Mutations in a minibinder against a DUF4125 family protein from Terrisporobacter

Target sequence: MTDDRNVDDISENFTQFWGRLAEEFPPKDSYEIYRDKAKSAQNKDEALNFMHKSVSEAKKMIPKNALEGMDGETWLSQNARPYIMMRKELAEMYVYFRLIDEAVKEYFDILDMDAFDNLNIRGNLASLLLNENRYEDFERLISNYW

Starting binder sequence: MRKYTPQEQRILREKGYVFKEDGSPDYLKSHAAAKARGDEDMVELIIYKLIDEVLERKERRERRR

All structures and binding effects described here are computed, not measured, so however plausible, they remain predictions.

It would seem that the binder mutation V54->F leaves predicted affinity lower than that of the parent sequence, meaning the best design so far. V54, on the binder's third helix, packs against target F138, E139 and I142, and phenylalanine reaches the same residues. Contacts are gained elsewhere, but binder L50 loses touch with target F138. The larger ring may be displacing a useful neighbor, and valine stays.

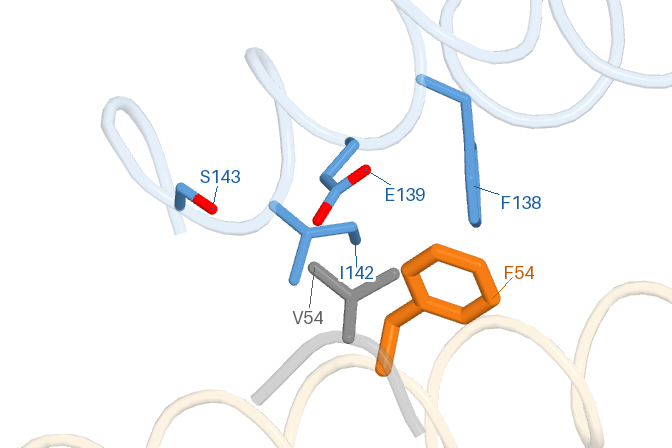
V54->F beside target F138, E139, I142 and S143, with the old side chain in gray, the new one in orange and target residues in blue. Here and below, any dashes link polar atoms that lie close in one sampled model; the description keeps to bonds found in a majority of the models.

The predicted affinity conferred by K58->Q trails that of the parent sequence. Further along the same helix, binder K58 rests against target S143 and hydrogen bonds to its backbone. Glutamine keeps the packing but loses the bond, perhaps because it is too short to reach, so lysine is retained.

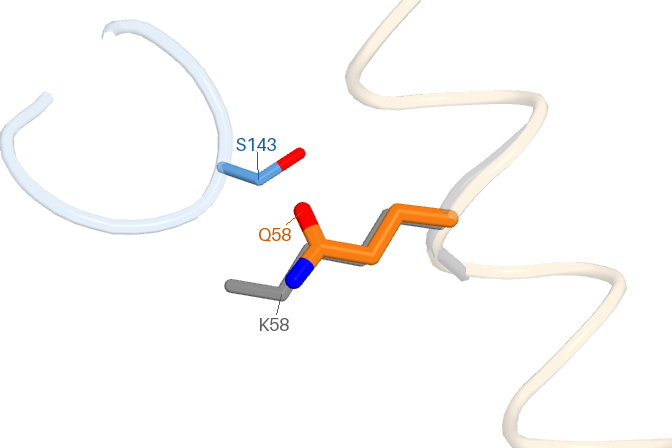
K58->Q beside target S143.

For the variant carrying L50->E and R57->M, modelled association is strongly disfavored relative to the parent sequence. Binder L50 normally packs against target L130 and F138, while R57 only grazes target E139. The variant cannot be placed reliably on the target. A carboxylate against hydrophobic side chains is a plausible cause, but the effects of the two mutations cannot be separated.

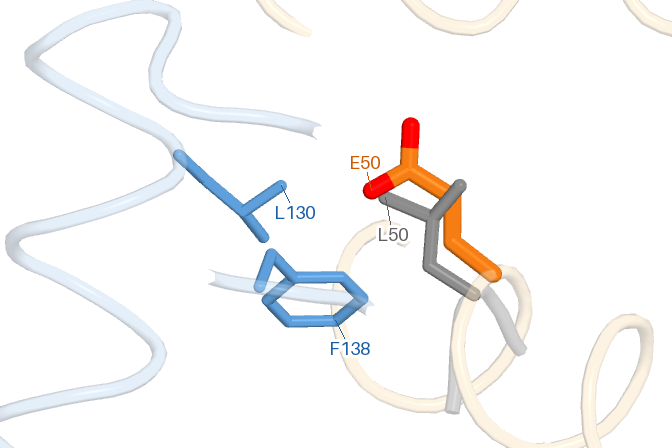
L50->E laid onto the earlier design's pose, with target L130 and F138.

On its own, L50->N appears to leave predicted affinity far lower, again with no dependable binding pose. Asparagine is close to leucine in size but polar, which suggests that target L130 and F138 need a nonpolar partner.

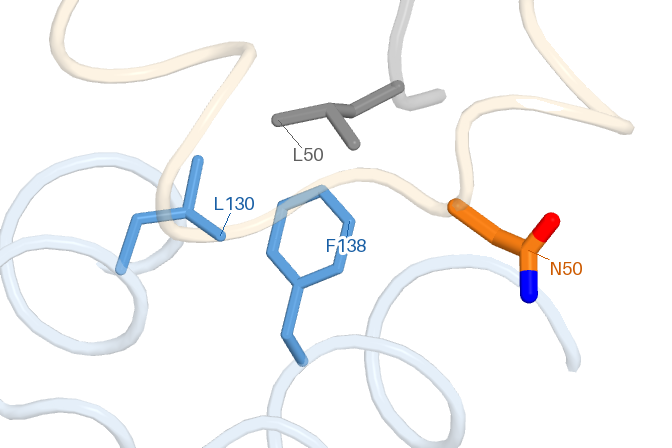
L50->N laid onto the earlier design's pose, with target L130 and F138.

The computed affinity conferred by L50->F falls far behind that of the parent sequence. Phenylalanine offers target L130 and F138 a hydrophobic surface, yet the binder's position becomes uncertain. Shape probably matters here as well as polarity, with a rigid ring unable to fit where branched leucine does. L50 is kept.

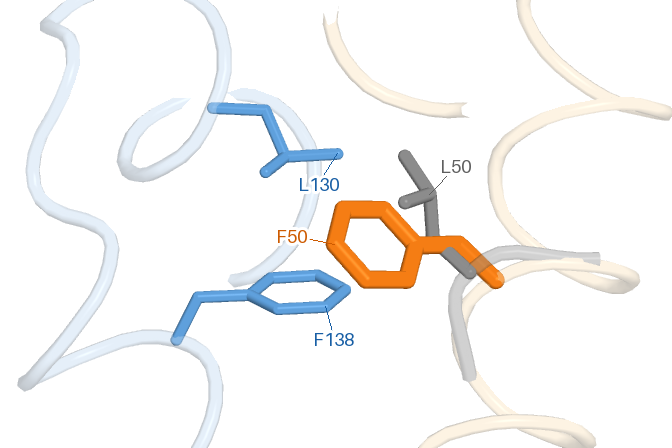
L50->F beside target L130 and F138.

For the variant carrying S24->T and I47->K, predicted association is favored over the parent sequence. Binder position 24 lies in a loop and has no persistent target contact as either residue. On the third helix, I47 packs against target S127 and L130. Lysine preserves that packing, extends it to target A126, and hydrogen bonds to S127 and the backbone of G123. Its hydrocarbon stem can stand in for isoleucine while its amine reaches polar partners. This makes K47 the likelier source of the gain, although neither mutation is tested alone. Both are carried forward in the new parent sequence.

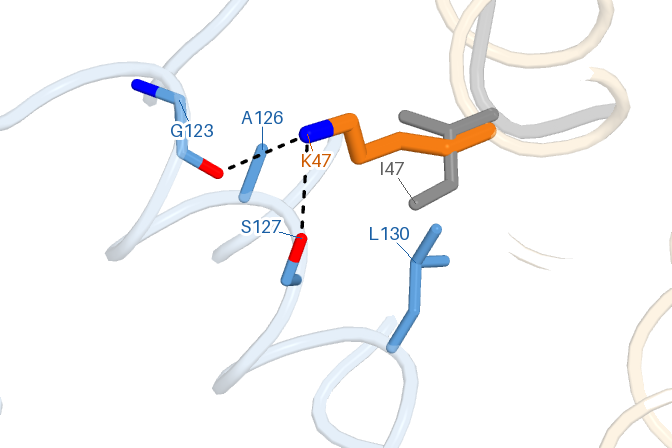
I47->K beside target G123, A126, S127 and L130.

The mutation I51->M would seem to leave predicted affinity much lower. Binder I51 sits against a hydrophobic cluster formed by target F138, I142 and W146, and with methionine no trustworthy pose emerges. As both residues are nonpolar, the compact, branched shape of isoleucine may be what this cluster needs.

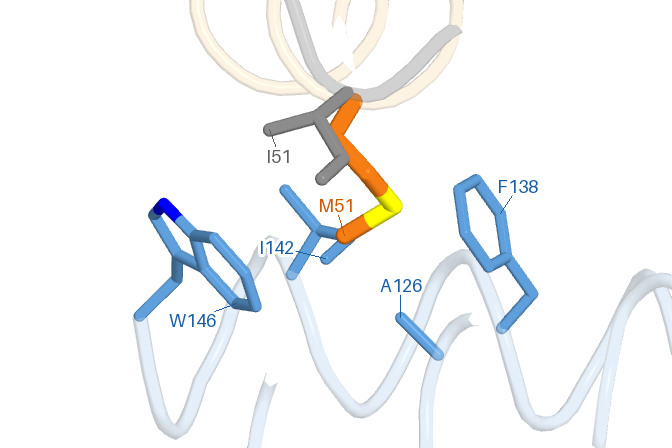
I51->M laid onto the earlier design's pose, with target A126, F138, I142 and W146.

The modelled affinity conferred by E44->N is below that of the parent sequence. Binder E44, on the third helix, only brushes target S127, and asparagine has no lasting contact. However, the pose shifts, and binder K47 loses its hydrogen bond to the backbone of target G123 and its packing against A126. The glutamate may help indirectly by holding the nearby lysine in position, and it stays.

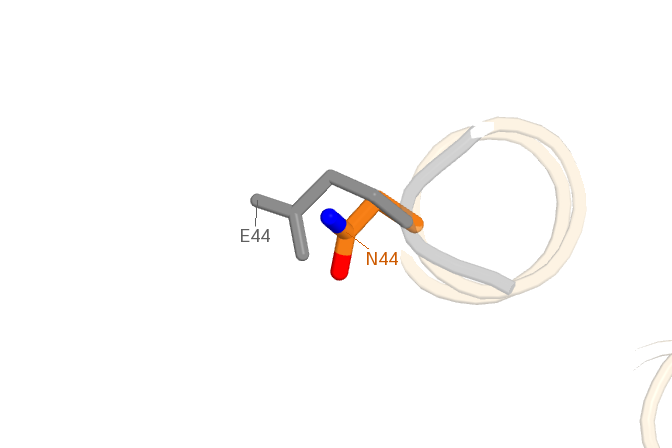
E44->N with the old binder laid onto the new pose, where no target residue is close enough to be drawn.

With K47->N, association with the target is predicted to be heavily disfavored. No reliable pose replaces the one in which lysine lies along target A126, S127 and L130 and bonds to G123 and S127. Asparagine can form hydrogen bonds, but it probably lacks the reach and nonpolar surface to do all of this.

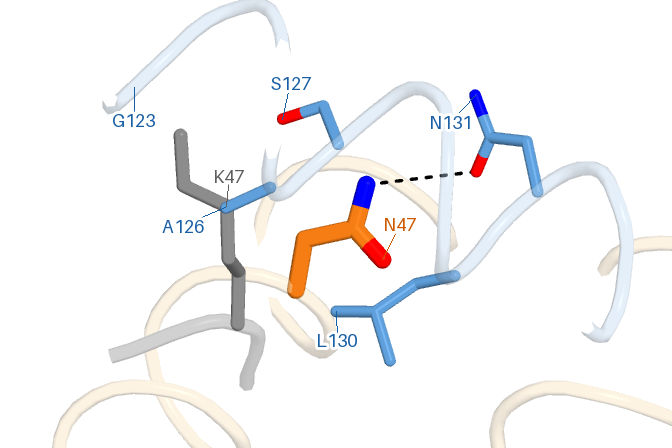
K47->N beside target G123, A126, S127, L130 and N131.

Together, K35->M and K47->R seem to leave predicted affinity lower. In the parent sequence, K35 on the binder's second helix touches target N131 and hydrogen bonds to its backbone. Methionine keeps only the packing. Arginine at 47 likewise still packs against target A126, S127 and L130, but bonds to neither G123 nor S127, despite keeping the positive charge. Either loss could account for the result, and neither mutation is kept.

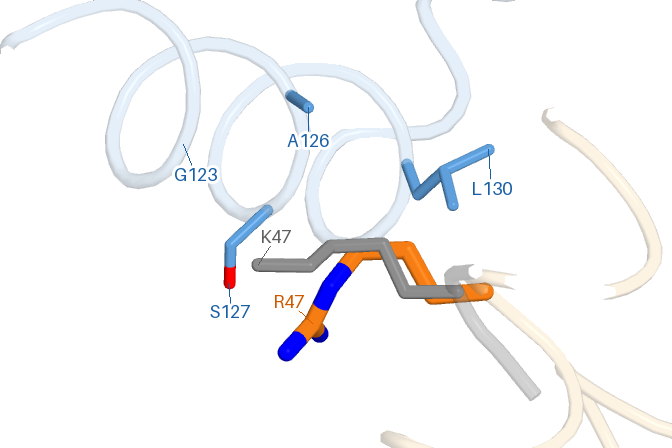
K47->R beside target G123, A126, S127 and L130.

The predicted affinity conferred by L28->P with K47->N trails that of the parent sequence by a wide margin, and the pose is unresolved. Binder L28 normally packs against target Y135 from the second helix, which proline could distort. However, K47->N alone already has a similar effect, so this variant says little about position 28.

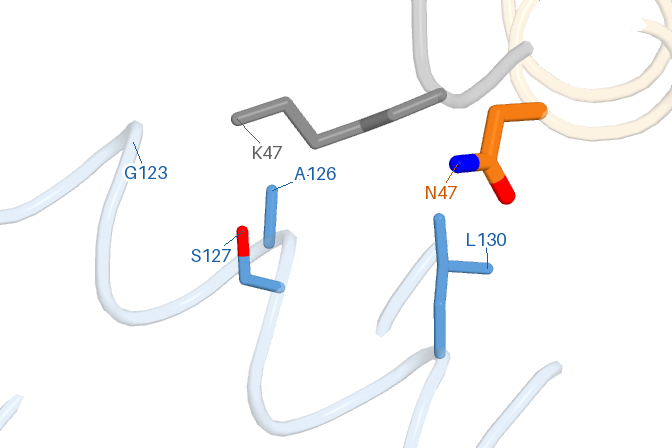
K47->N, from the variant that also carries L28->P, beside target G123, A126, S127 and L130.

For the variant carrying H31->R, computed association is favored over the parent sequence. Binder H31, on the second helix, packs against target L130. Arginine maintains this and adds a hydrogen bond to target N131, while binder K35 gives up its bond to the N131 backbone. The exchange apparently pays, perhaps because one long side chain now both covers the leucine and engages the polar residue next to it. R31 joins the parent sequence.

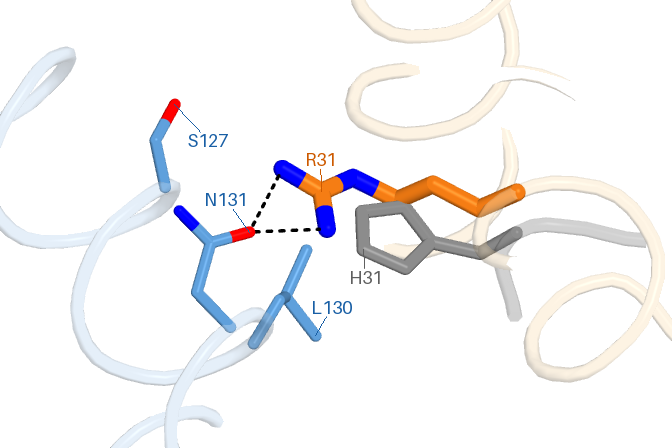
H31->R beside target S127, L130 and N131.

It would seem that I51->W leaves predicted affinity far lower. The packing of isoleucine against target F138, I142 and W146 gives way to an uncertain pose. Tryptophan may simply be too bulky, and taken with methionine, it suggests that this site selects for a particular shape and not just for hydrophobicity.

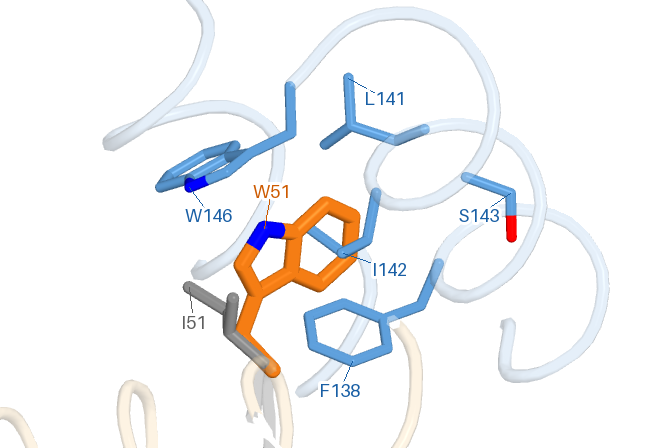
I51->W laid onto the earlier design's pose, with target F138, L141, I142, S143 and W146.

The predicted affinity conferred by L28->A roughly equals that of the parent sequence. Alanine still touches target Y135, so the rest of the leucine side chain seems to add little. With no gain from the change, L28 remains.

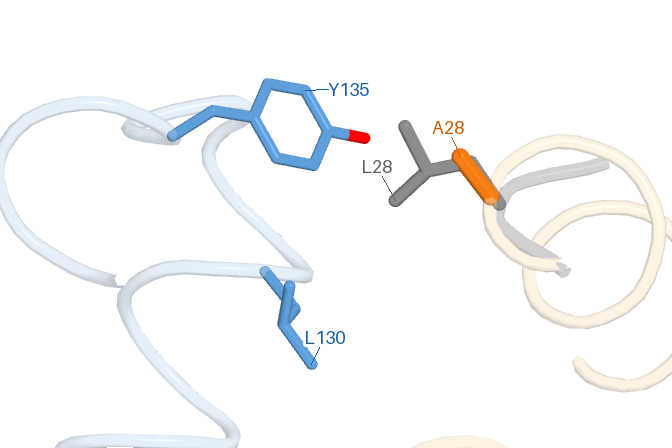
L28->A beside target L130 and Y135.

For the variant carrying R31->V and K35->H, modelled association is sharply disfavored, and no convincing pose is found. In the parent sequence, R31 packs against target L130 and bonds to N131, which K35 now touches only lightly. Valine's side chain cannot form that bond, and histidine may be too short to take it over. The loss of arginine is the more obvious suspect, but the variant does not isolate it.

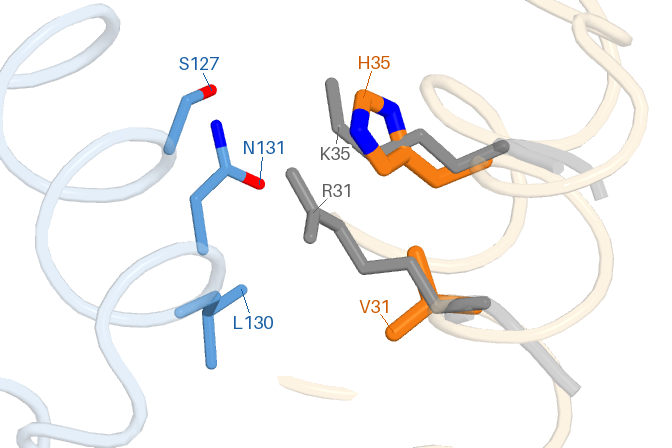
R31->V and K35->H laid onto the earlier design's pose, with target S127, L130 and N131.

The pair L50->W and R57->E appears to leave predicted affinity much lower, without a well-defined pose. Tryptophan brings a large ring to the site where leucine meets target L130 and F138. Binder R57 forms a salt bridge with target E139 in the current parent sequence, and glutamate would turn that attraction into repulsion. Either change could be enough.

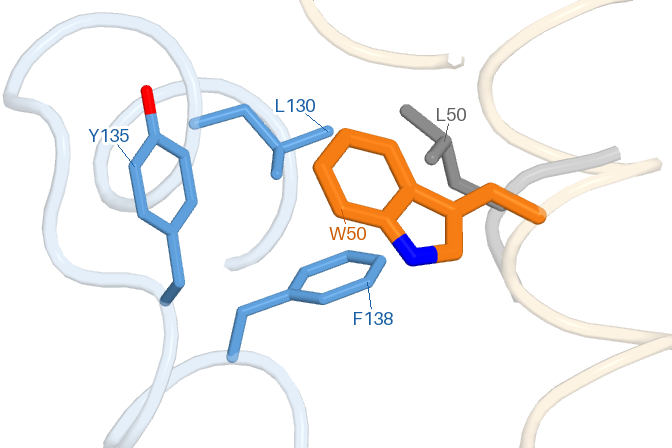
L50->W beside target L130, Y135 and F138.

The computed affinity conferred by K47->N, now in a binder that has R31, trails that of the parent sequence. This time a pose survives. Asparagine hydrogen bonds to target S127, but loses the bond to the G123 backbone and the packing against A126, S127 and L130. The penalty is milder than before, possibly because R31 helps hold the binder in place, and lysine is still preferred.

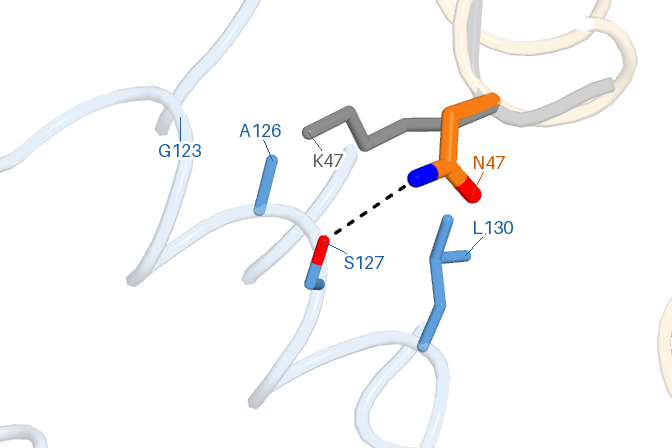
K47->N in the R31 background, beside target G123, A126, S127 and L130.

For the variant carrying R57->I, predicted association is strongly disfavored relative to the parent sequence. Isoleucine makes no sustained target contact, so the salt bridge from position 57 to target E139 disappears, and the one from binder R61 goes with it. The two arginines, a helical turn apart, seem to work together to secure this end of the third helix. R57 is kept.

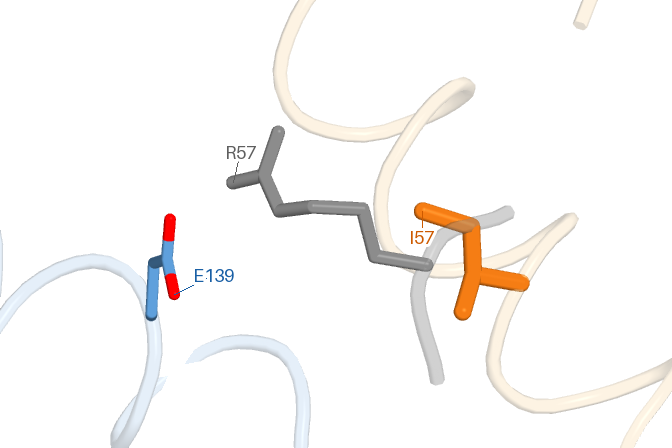
R57->I beside target E139.

The best design overall carries S24->T, H31->R and I47->K. It is predicted to bind far better than the starting binder, and its interface is modelled with confidence.

Final binder sequence: MRKYTPQEQRILREKGYVFKEDGTPDYLKSRAAAKARGDEDMVELIKYKLIDEVLERKERRERRR

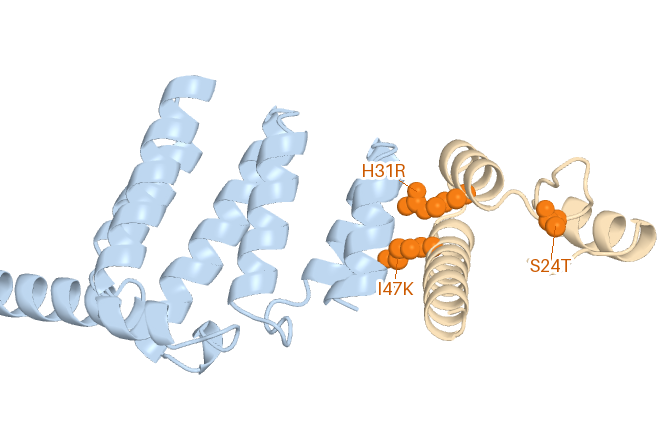
The whole final complex, with the target in pale blue, the binder in pale orange and the side chains that differ from the start as orange spheres.

The predictions favor a binder that meets target L130, F138, I142 and W146 with branched aliphatic side chains from its third helix: leucine at 50, isoleucine at 51 and valine at 54. Binder L55 also touches target I142 but is untested. Aromatic rings are best avoided at 50, 51 and 54, as are polar residues at 50 and even methionine at 51. Binder position 28, against target Y135, is more forgiving and accepts alanine.

Around that core, the predictions favor long, basic side chains with specific partners. Binder K47 packs along target A126, S127 and L130 while bonding to S127 and the G123 backbone, a role that neither asparagine nor arginine reproduces, and binder E44 is worth keeping beside it. Binder R31 covers target L130 and bonds to N131, R57 and R61 pair with target E139, and K58 reaches the backbone of target S143. Shortening or neutralizing these side chains is expected to weaken binding, most clearly at 47, 57 and 58, where single mutations test it.